Binder design against a Bacteroidota Rieske domain-containing protein

The site on this target posed a problem of mixed chemistry. Its loops and strands placed aromatic and aliphatic side chains among hydroxyl, amide and charged groups, so a binder had to cover nonpolar surface while accommodating polar neighbours. All structures and binding outcomes described here were computed, and none was measured.

Target sequence: MKKLSFFLFLFFSFFSCSKDENETIPYVYVNFSIQPNSTLYQKLNTVGGWEYLTGGYNGIVVYRQSQDEFVAFDRACPYDYKNSCRIVVESSFTTTIDSCCGSRFLLNDGSPFKGPASVSLKKYKTYYDGSSLHISN

Starting binder, a 72-residue minibinder: SQAIKEEIARTFIRALMRIMKKQRKSVRRELERLSGSVSEEEAEEIMRMVMKIQRKIMEKAIDVLEKILEQQ

Predicted structure:
Amino acid sequence: MKKLSFFLFLFFSFFSCSKDENETIPYVYVNFSIQPNSTLYQKLNTVGGWEYLTGGYNGIVVYRQSQDEFVAFDRACPYDYKNSCRIVVESSFTTTIDSCCGSRFLLNDGSPFKGPASVSLKKYKTYYDGSSLHISN
Amino acid sequence: SQAIKEEIARTFIRALMRIMKKQRKSVRRELERLSGSVSEEEAEEIMRMVMKIQRKIMEKAIDVLEKILEQQ
């Protein structure tokens, strides 16, 4: 009873512990600028606003955290990006969801707060000079 | 107004994120202090548990805030 049961228990423990590993999304070069106060990006004109942009692996979302602070993330979910699923901004405030797997992330820093994803969204570098927002990796 | 409620909710979430980050730093400092008694593997497991708890708290906080904001 002891040796075989012990090995089966360890074997099940291994399988239980290994499933939640997320993959890093493939690299895609990103280097561009936008004017976040322009009429092209109306939702981005105000604090708490956001816009979808083309680019990156699966699209980019940019979010205005404060008057002079922005963040930008790839819309690829680190859990299931291979399925052409991508995150969308939910109503009200600061959250996003991948409707394919149900993972939810904060727009403030891309961190997951509902699984199965356990790794943050890919974040792009942002630099705002008061007129242009530069987004790169 | 609804705009004010949304601003307060964003502020609350930012404050919560800041508190959680400080909490993780404090736990990591304590684990470093205990490095003779706690292995690197054990320290990583403890940090995973802390982050799992923090995610559950954040999920609940978001759920409550969403309900409040939809009651306009």

The starting design laid two helices across the site, with binder residues Arg10, Ile13, Ile62, Leu65, Glu66 and Leu69 gathered around target Phe93. Each step edited the incumbent, the best design so far, and was compared with it. Edits always refer to the binder.

1. I13V+L65K scored below the starting design. Ile13 on helix 1 and Leu65 on helix 2 had both packed against target Phe93, and the variant could not be placed reliably. Shortening one side chain and charging the other probably weakened the ring's nonpolar surroundings, although their effects were not separated.

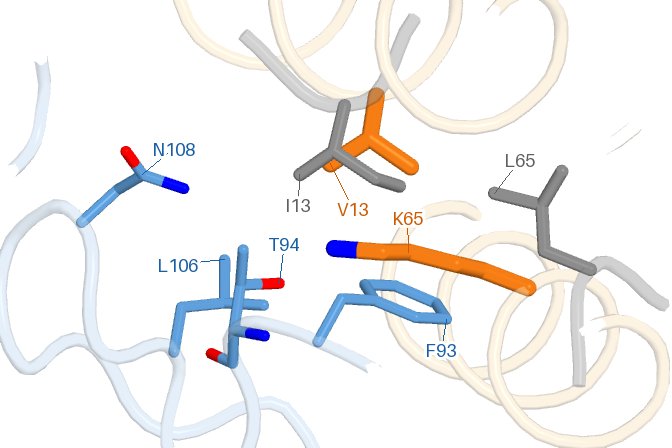
I13V+L65K overlaid on the earlier pose near target Phe93, Thr94, Leu106 and Asn108, with old side chains gray, new ones orange and target residues blue. Each close-up shows one of several predicted models, with close polar atoms joined by dashes; the text goes by what most predictions agree on, which may be fewer bonds.

2. With L65G, the modelled interface deteriorated, and its geometry became uncertain. Glycine removed the side chain that had met target Phe93 and is also a poor helix former, so either lost packing or a looser helix 2 could have been responsible.

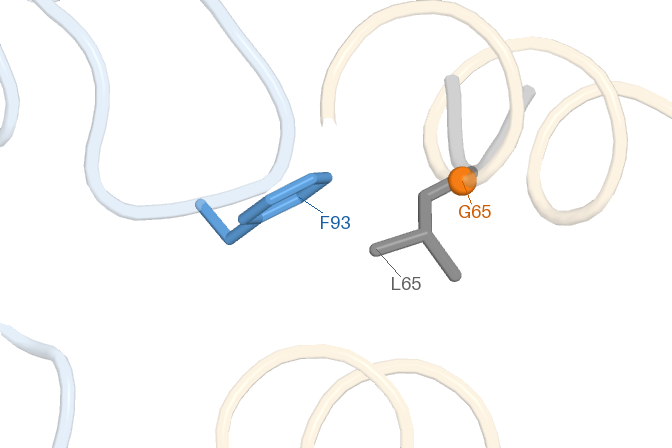
L65G overlaid on the earlier pose beside target Phe93.

3. S1D scored about level with the incumbent and was not retained. Neither serine nor aspartate at the binder's N-terminus held a steady contact with the target, although the pose shifted.

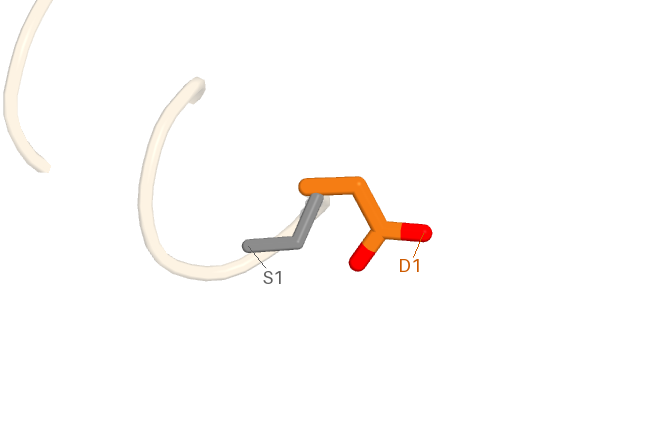
S1D with the old binder overlaid on the new pose and no target residue close enough to draw.

4. E59V was expected to reduce affinity. Glu59 on helix 2 had rested against target Phe113 and Lys114, whereas the valine variant had no dependable pose. A long acidic side chain plausibly suited this pair better, offering methylenes to the ring and a negative charge near the lysine.

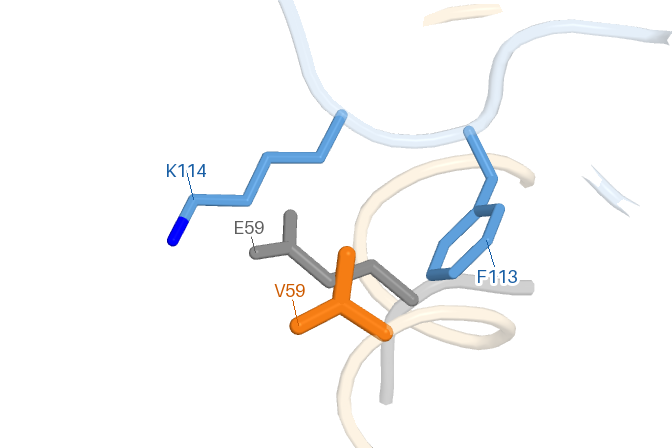
E59V beside target Phe113 and Lys114.

5. The R10L variant was expected to be a weaker binder. Arg10 on helix 1 had lain against target Gly48, Phe93 and Thr94, and no clear binding mode emerged with leucine. Nonpolar character alone apparently could not replace arginine's reach and polar tip.

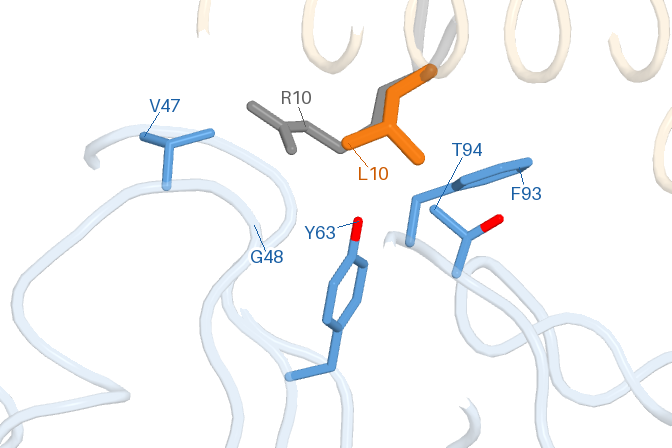
R10L overlaid on the earlier pose near target Val47, Gly48, Tyr63, Phe93 and Thr94.

6. I62L scored below the incumbent. Ile62 on helix 2 had bridged target Phe93, Thr95 and Phe113, and its isomer left the complex poorly defined. Because size and hydrophobicity hardly changed, the position seemed sensitive to where the side chain branched.

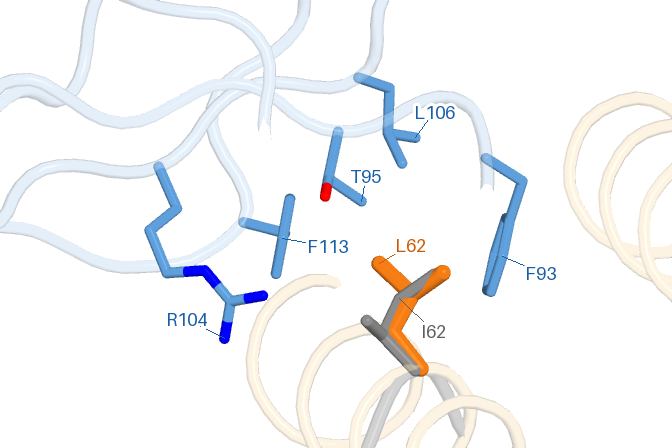
I62L overlaid on the earlier pose among target Phe93, Thr95, Arg104, Leu106 and Phe113.

7. After I13E+R14K, the modelled interface deteriorated. On helix 1, Ile13 had contacted target Phe93 and Arg14 had hydrogen-bonded to the backbone of target Gln65, but the variant's contacts could not be assigned. A carboxylate beside the aromatic ring was a plausible liability, though the lysine may also have contributed.

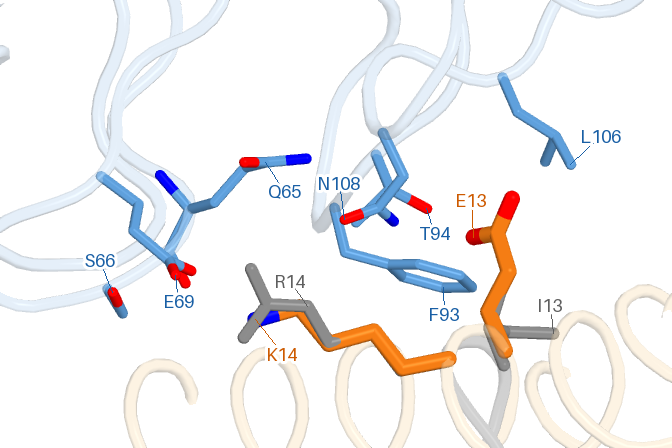
I13E+R14K overlaid on the earlier pose near target residues including Gln65, Phe93, Thr94 and Asn108.

8. K25I+E30L was expected to enhance affinity and became the incumbent. Neither helix 1 position engaged the target steadily before or after. Elsewhere, binder Arg10 lost its packing on target Thr94, and binder Ile62 lost its packing on target Thr95. The contacts did not explain the gain, which could not be assigned to either edit.

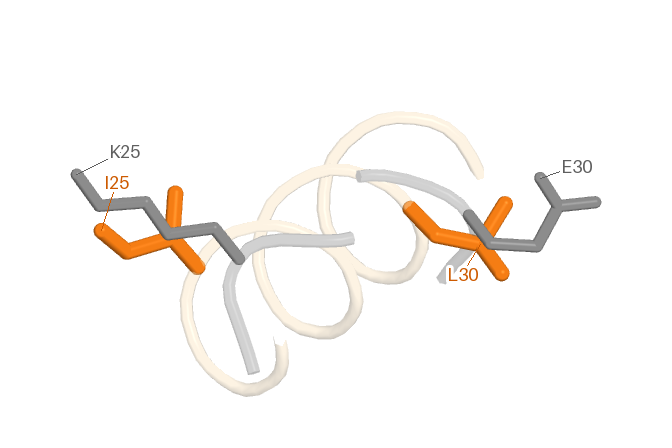
K25I+E30L, with no target residue close enough to draw.

9. R10V+L65D scored far below the new incumbent. Both original side chains had touched target Phe93, and the variant found no convincing placement. A short valine and a charged aspartate probably covered the ring poorly, consistent with the earlier losses at both positions.

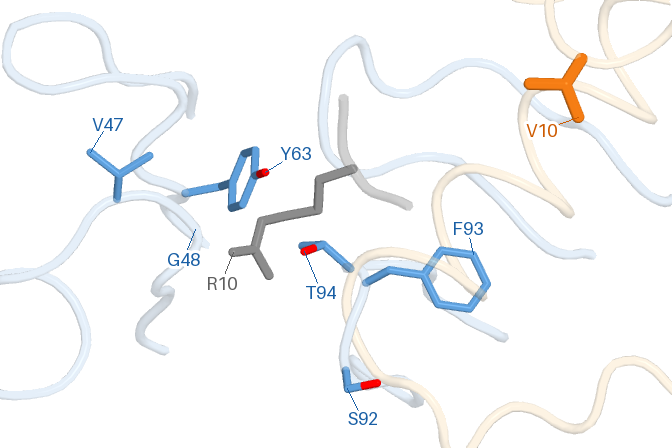
R10V from the paired edit, overlaid on the earlier pose near target Gly48, Tyr63, Phe93 and Thr94.

10. With E6R, the modelled interface improved greatly, and the edit was carried forward. Glu6 on helix 1 had only grazed target Phe93, whereas Arg6 hydrogen-bonded to the backbone of target Ser91 and packed along Ser92 and Phe93. Arginine's length and hydrogen-bond donors appeared well suited to this loop, which also carried the acidic Glu90. Binder Ile13 gained packing on target Thr94, while binder Ala9, Arg10 and Ile62 stopped packing on Phe93.

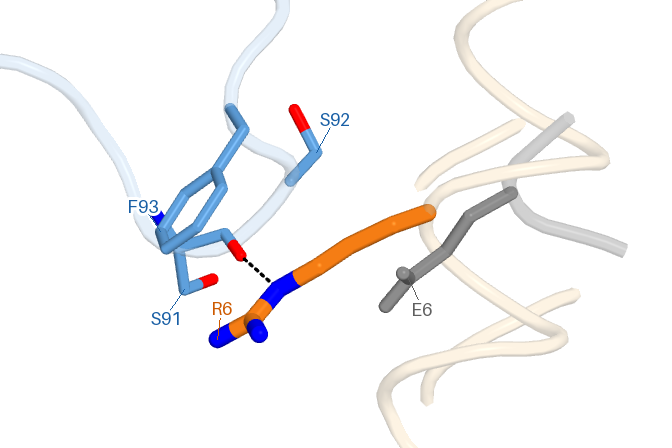
E6R beside target Ser91, Ser92 and Phe93.

11. R10V+R14Q was expected to be a weaker binder than the incumbent. Val10 packed on target Gly48, which Arg10 had by then only brushed. Gln14 kept Arg14's hydrogen bond to target Asn108, packed on that residue and bonded to the Gln65 backbone. Other contacts appeared, including a salt bridge from binder Glu59 to target Lys114. However, binder Arg6 lost its hold on target Ser91 and Ser92, which may have outweighed these additions.

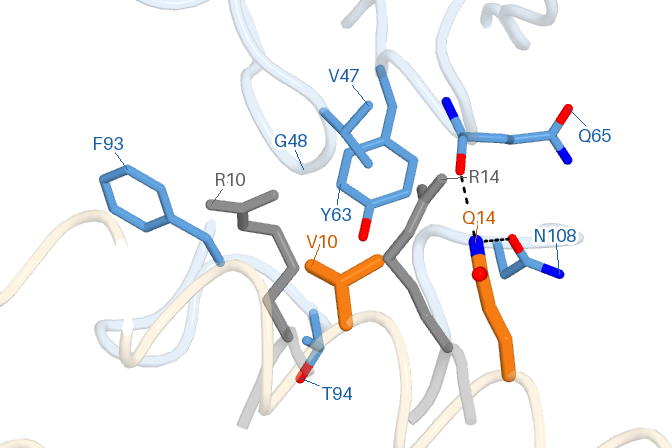
R10V+R14Q near target residues including Gly48, Gln65, Phe93 and Asn108.

12. R6Y+E66D was expected to reduce affinity sharply. Tyr6 preserved the hydrogen bond to the target Ser91 backbone but not the packing on Ser92 and Phe93. On helix 2, Asp66 kept the salt bridge to target Arg104 and no longer sat close to the like-charged Glu90. The pose shifted, and binder Arg55 gained a hydrogen bond to the target Ser118 backbone. Polar links alone seemed insufficient, although neither edit was tested separately.

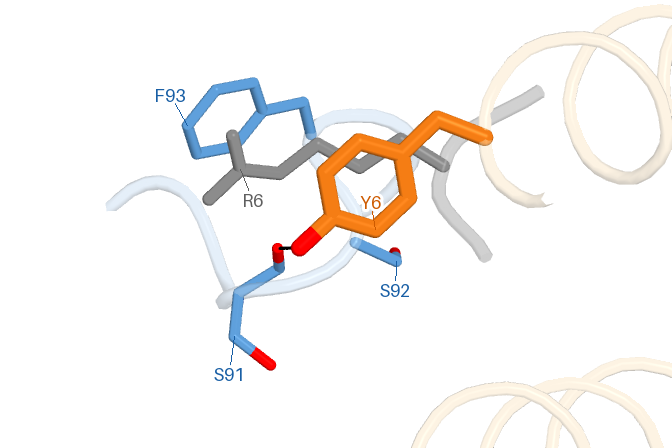
R6Y from the paired edit, beside target Ser91, Ser92 and Phe93.

13. R29E scored far below the incumbent and gave no trustworthy pose. Arg29 on helix 1 had made no steady target contact, so the interface offered no explanation. The charge reversal may have disturbed the binder's own electrostatics.

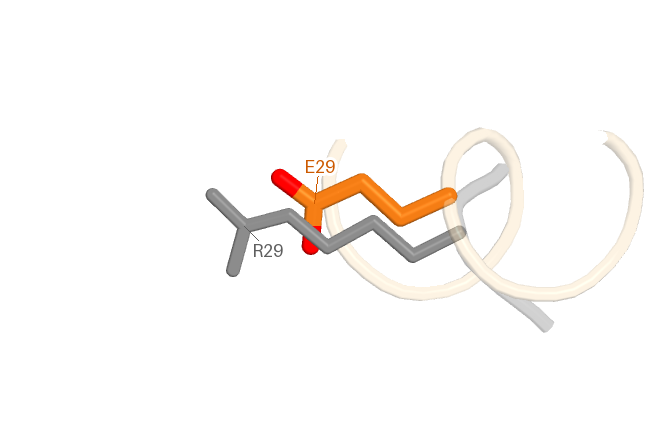
R29E overlaid on the earlier pose, with no target residue close enough to draw.

14. Under R6N+E66Y, the modelled interface deteriorated markedly. The shorter Asn6 packed only on target Ser92, losing Ser91 and Phe93. Tyr66 packed on target Ser92 and hydrogen-bonded to Ser92, Thr94 and Thr95, but gave up the salt bridge to Arg104. The new bonds apparently did not compensate for the combined losses.

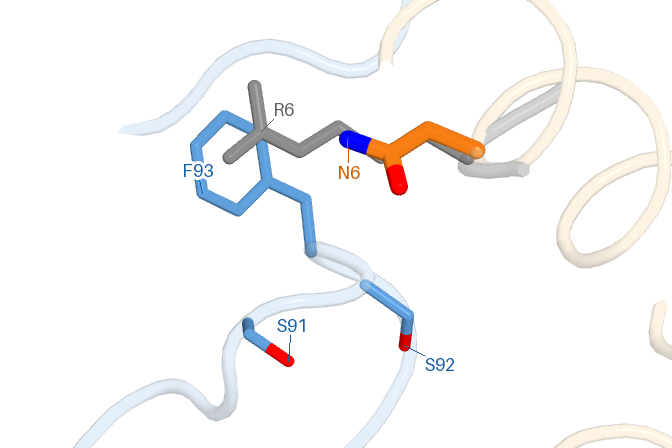
R6N from the paired edit, beside target Ser91, Ser92 and Phe93.

15. The A9P variant was expected to be a much weaker binder, and its placement was unresolved. Ala9 had only skimmed target Ser92 and Thr94. Proline lacks a backbone amide hydrogen and probably distorted helix 1 one turn from Arg6.

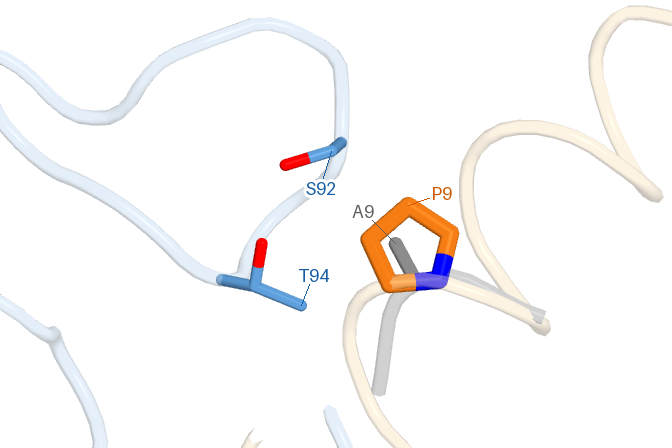
A9P overlaid on the earlier pose near target Ser92 and Thr94.

16. R6E+I25K, which restored two starting residues, scored far below the incumbent. Glu6 lost the contacts with target Ser91 and Phe93 and made only marginal contact with Ser92, while position 25 stayed out of the interface. Binder Ile62 and Leu65 regained packing on Phe93, and Ile13 left target Thr94. Given step 10, losing Arg6 was the likely main cause.

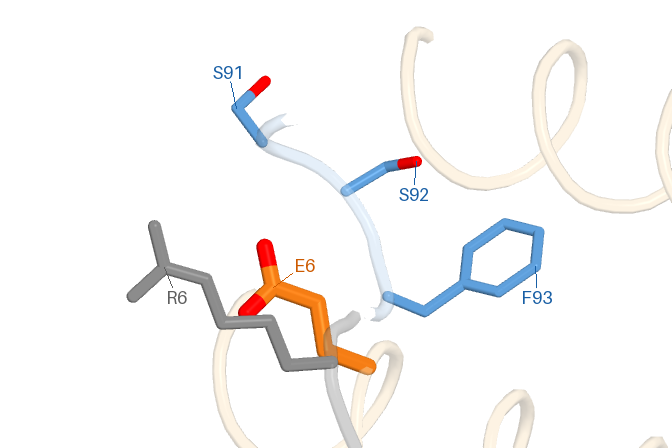
R6E from the paired edit, beside target Ser91, Ser92 and Phe93.

17. M17K was expected to reduce affinity substantially. Met17 on helix 1 had packed across target Leu106, Asn108 and Asp109, and the lysine variant did not settle into a reliable pose. Despite the nearby aspartate, the pocket seemed to prefer an uncharged chain that could cover the leucine.

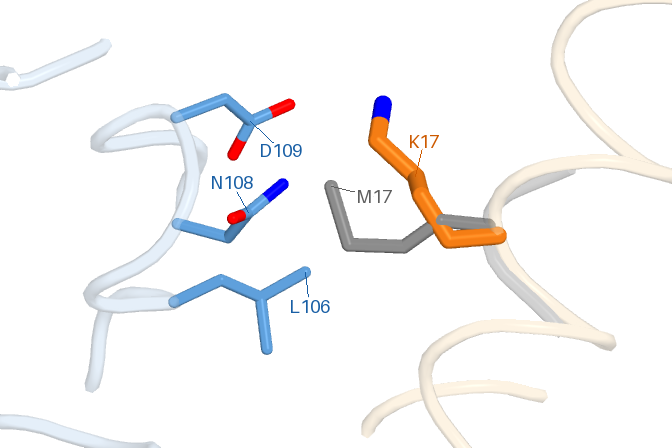
M17K overlaid on the earlier pose near target Leu106, Asn108 and Asp109.

18. R14E scored above the incumbent and replaced it. Arg14's hydrogen bond to target Asn108 disappeared, and Glu14 made only light contact with target Tyr63, Gln65 and Asn108. Binder Ile62 regained packing on target Thr95, but several poorer variants had done the same. The contacts therefore left the gain unexplained, while suggesting that the hydrogen bond was dispensable.

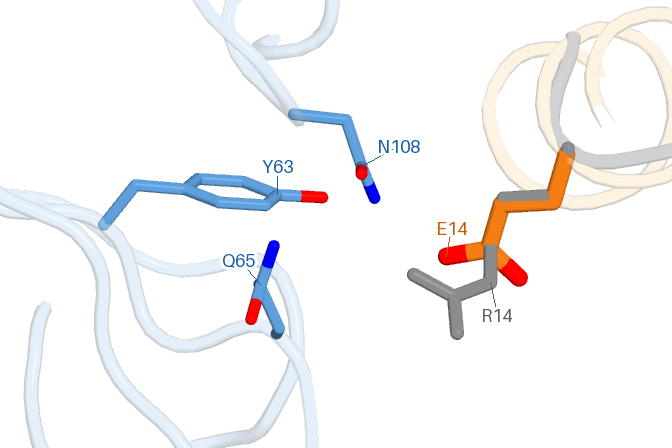
R14E near target Tyr63, Gln65 and Asn108.

19. With A9E+D63E, the modelled interface deteriorated. Glu9 hydrogen-bonded to and packed on target Thr94, while position 63 on helix 2 had no steady contact with either side chain. Binder Glu66 was no longer close to target Glu90, but binder Arg55 lost its packing on target Ser118. These mostly favorable-looking changes did not account for the decline, and the pair was discarded.

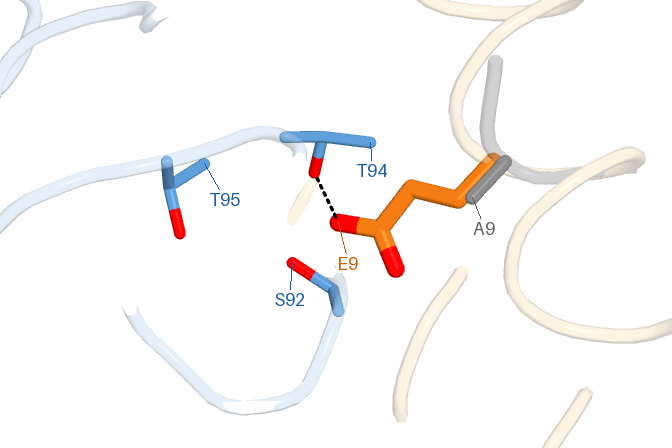
A9E from the paired edit near target Ser92, Thr94 and Thr95, with the old binder overlaid on the new pose.

The best design overall came from step 18 and carried E6R+R14E+K25I+E30L. It scored far above the starting design, and its interface was predicted with confidence.

Final binder: SQAIKREIARTFIEALMRIMKKQRISVRRLLERLSGSVSEEEAEEIMRMVMKIQRKIMEKAIDVLEKILEQQ

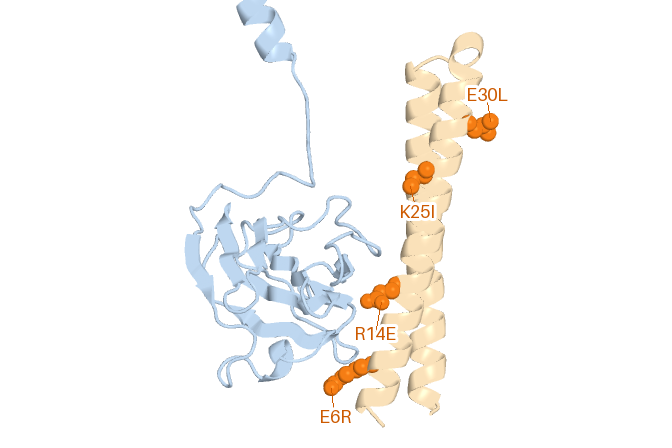
The final complex, with the target pale blue, the binder pale orange and side chains that differ from the start shown as orange spheres.

The predictions favored a long, positively charged hydrogen-bond donor at binder position 6, with arginine reaching the target Ser91 backbone and lying along Ser92 and Phe93. They also favored nonpolar side chains at the centre: binder Ile13 on target Thr94, Met17 on Leu106, Asn108 and Asp109, Met58 on Leu106 and Phe113, and the β-branched Ile62 on Thr95 and Phe113. Long charged binder residues completed the interface, with Arg55 on target Pro112, Phe113 and Ser118, Glu59 on Phe113 and Lys114, and Glu66 paired with Arg104 despite the nearby Glu90. Met58 and Arg55 were never varied, and Ile13 and Glu66 only in pairs, so their requirements were less certain.

Among binder positions with little or no final contact, the predictions favored Glu14, the Ile25 and Leu30 pair, and retaining Arg10, Arg29 and Leu65. They disfavored lysine at 17, leucine at 62, valine at 59, proline or glycine at the helical positions tested, and added hydrogen bonds that came with the loss of Arg6's contacts with the target loop.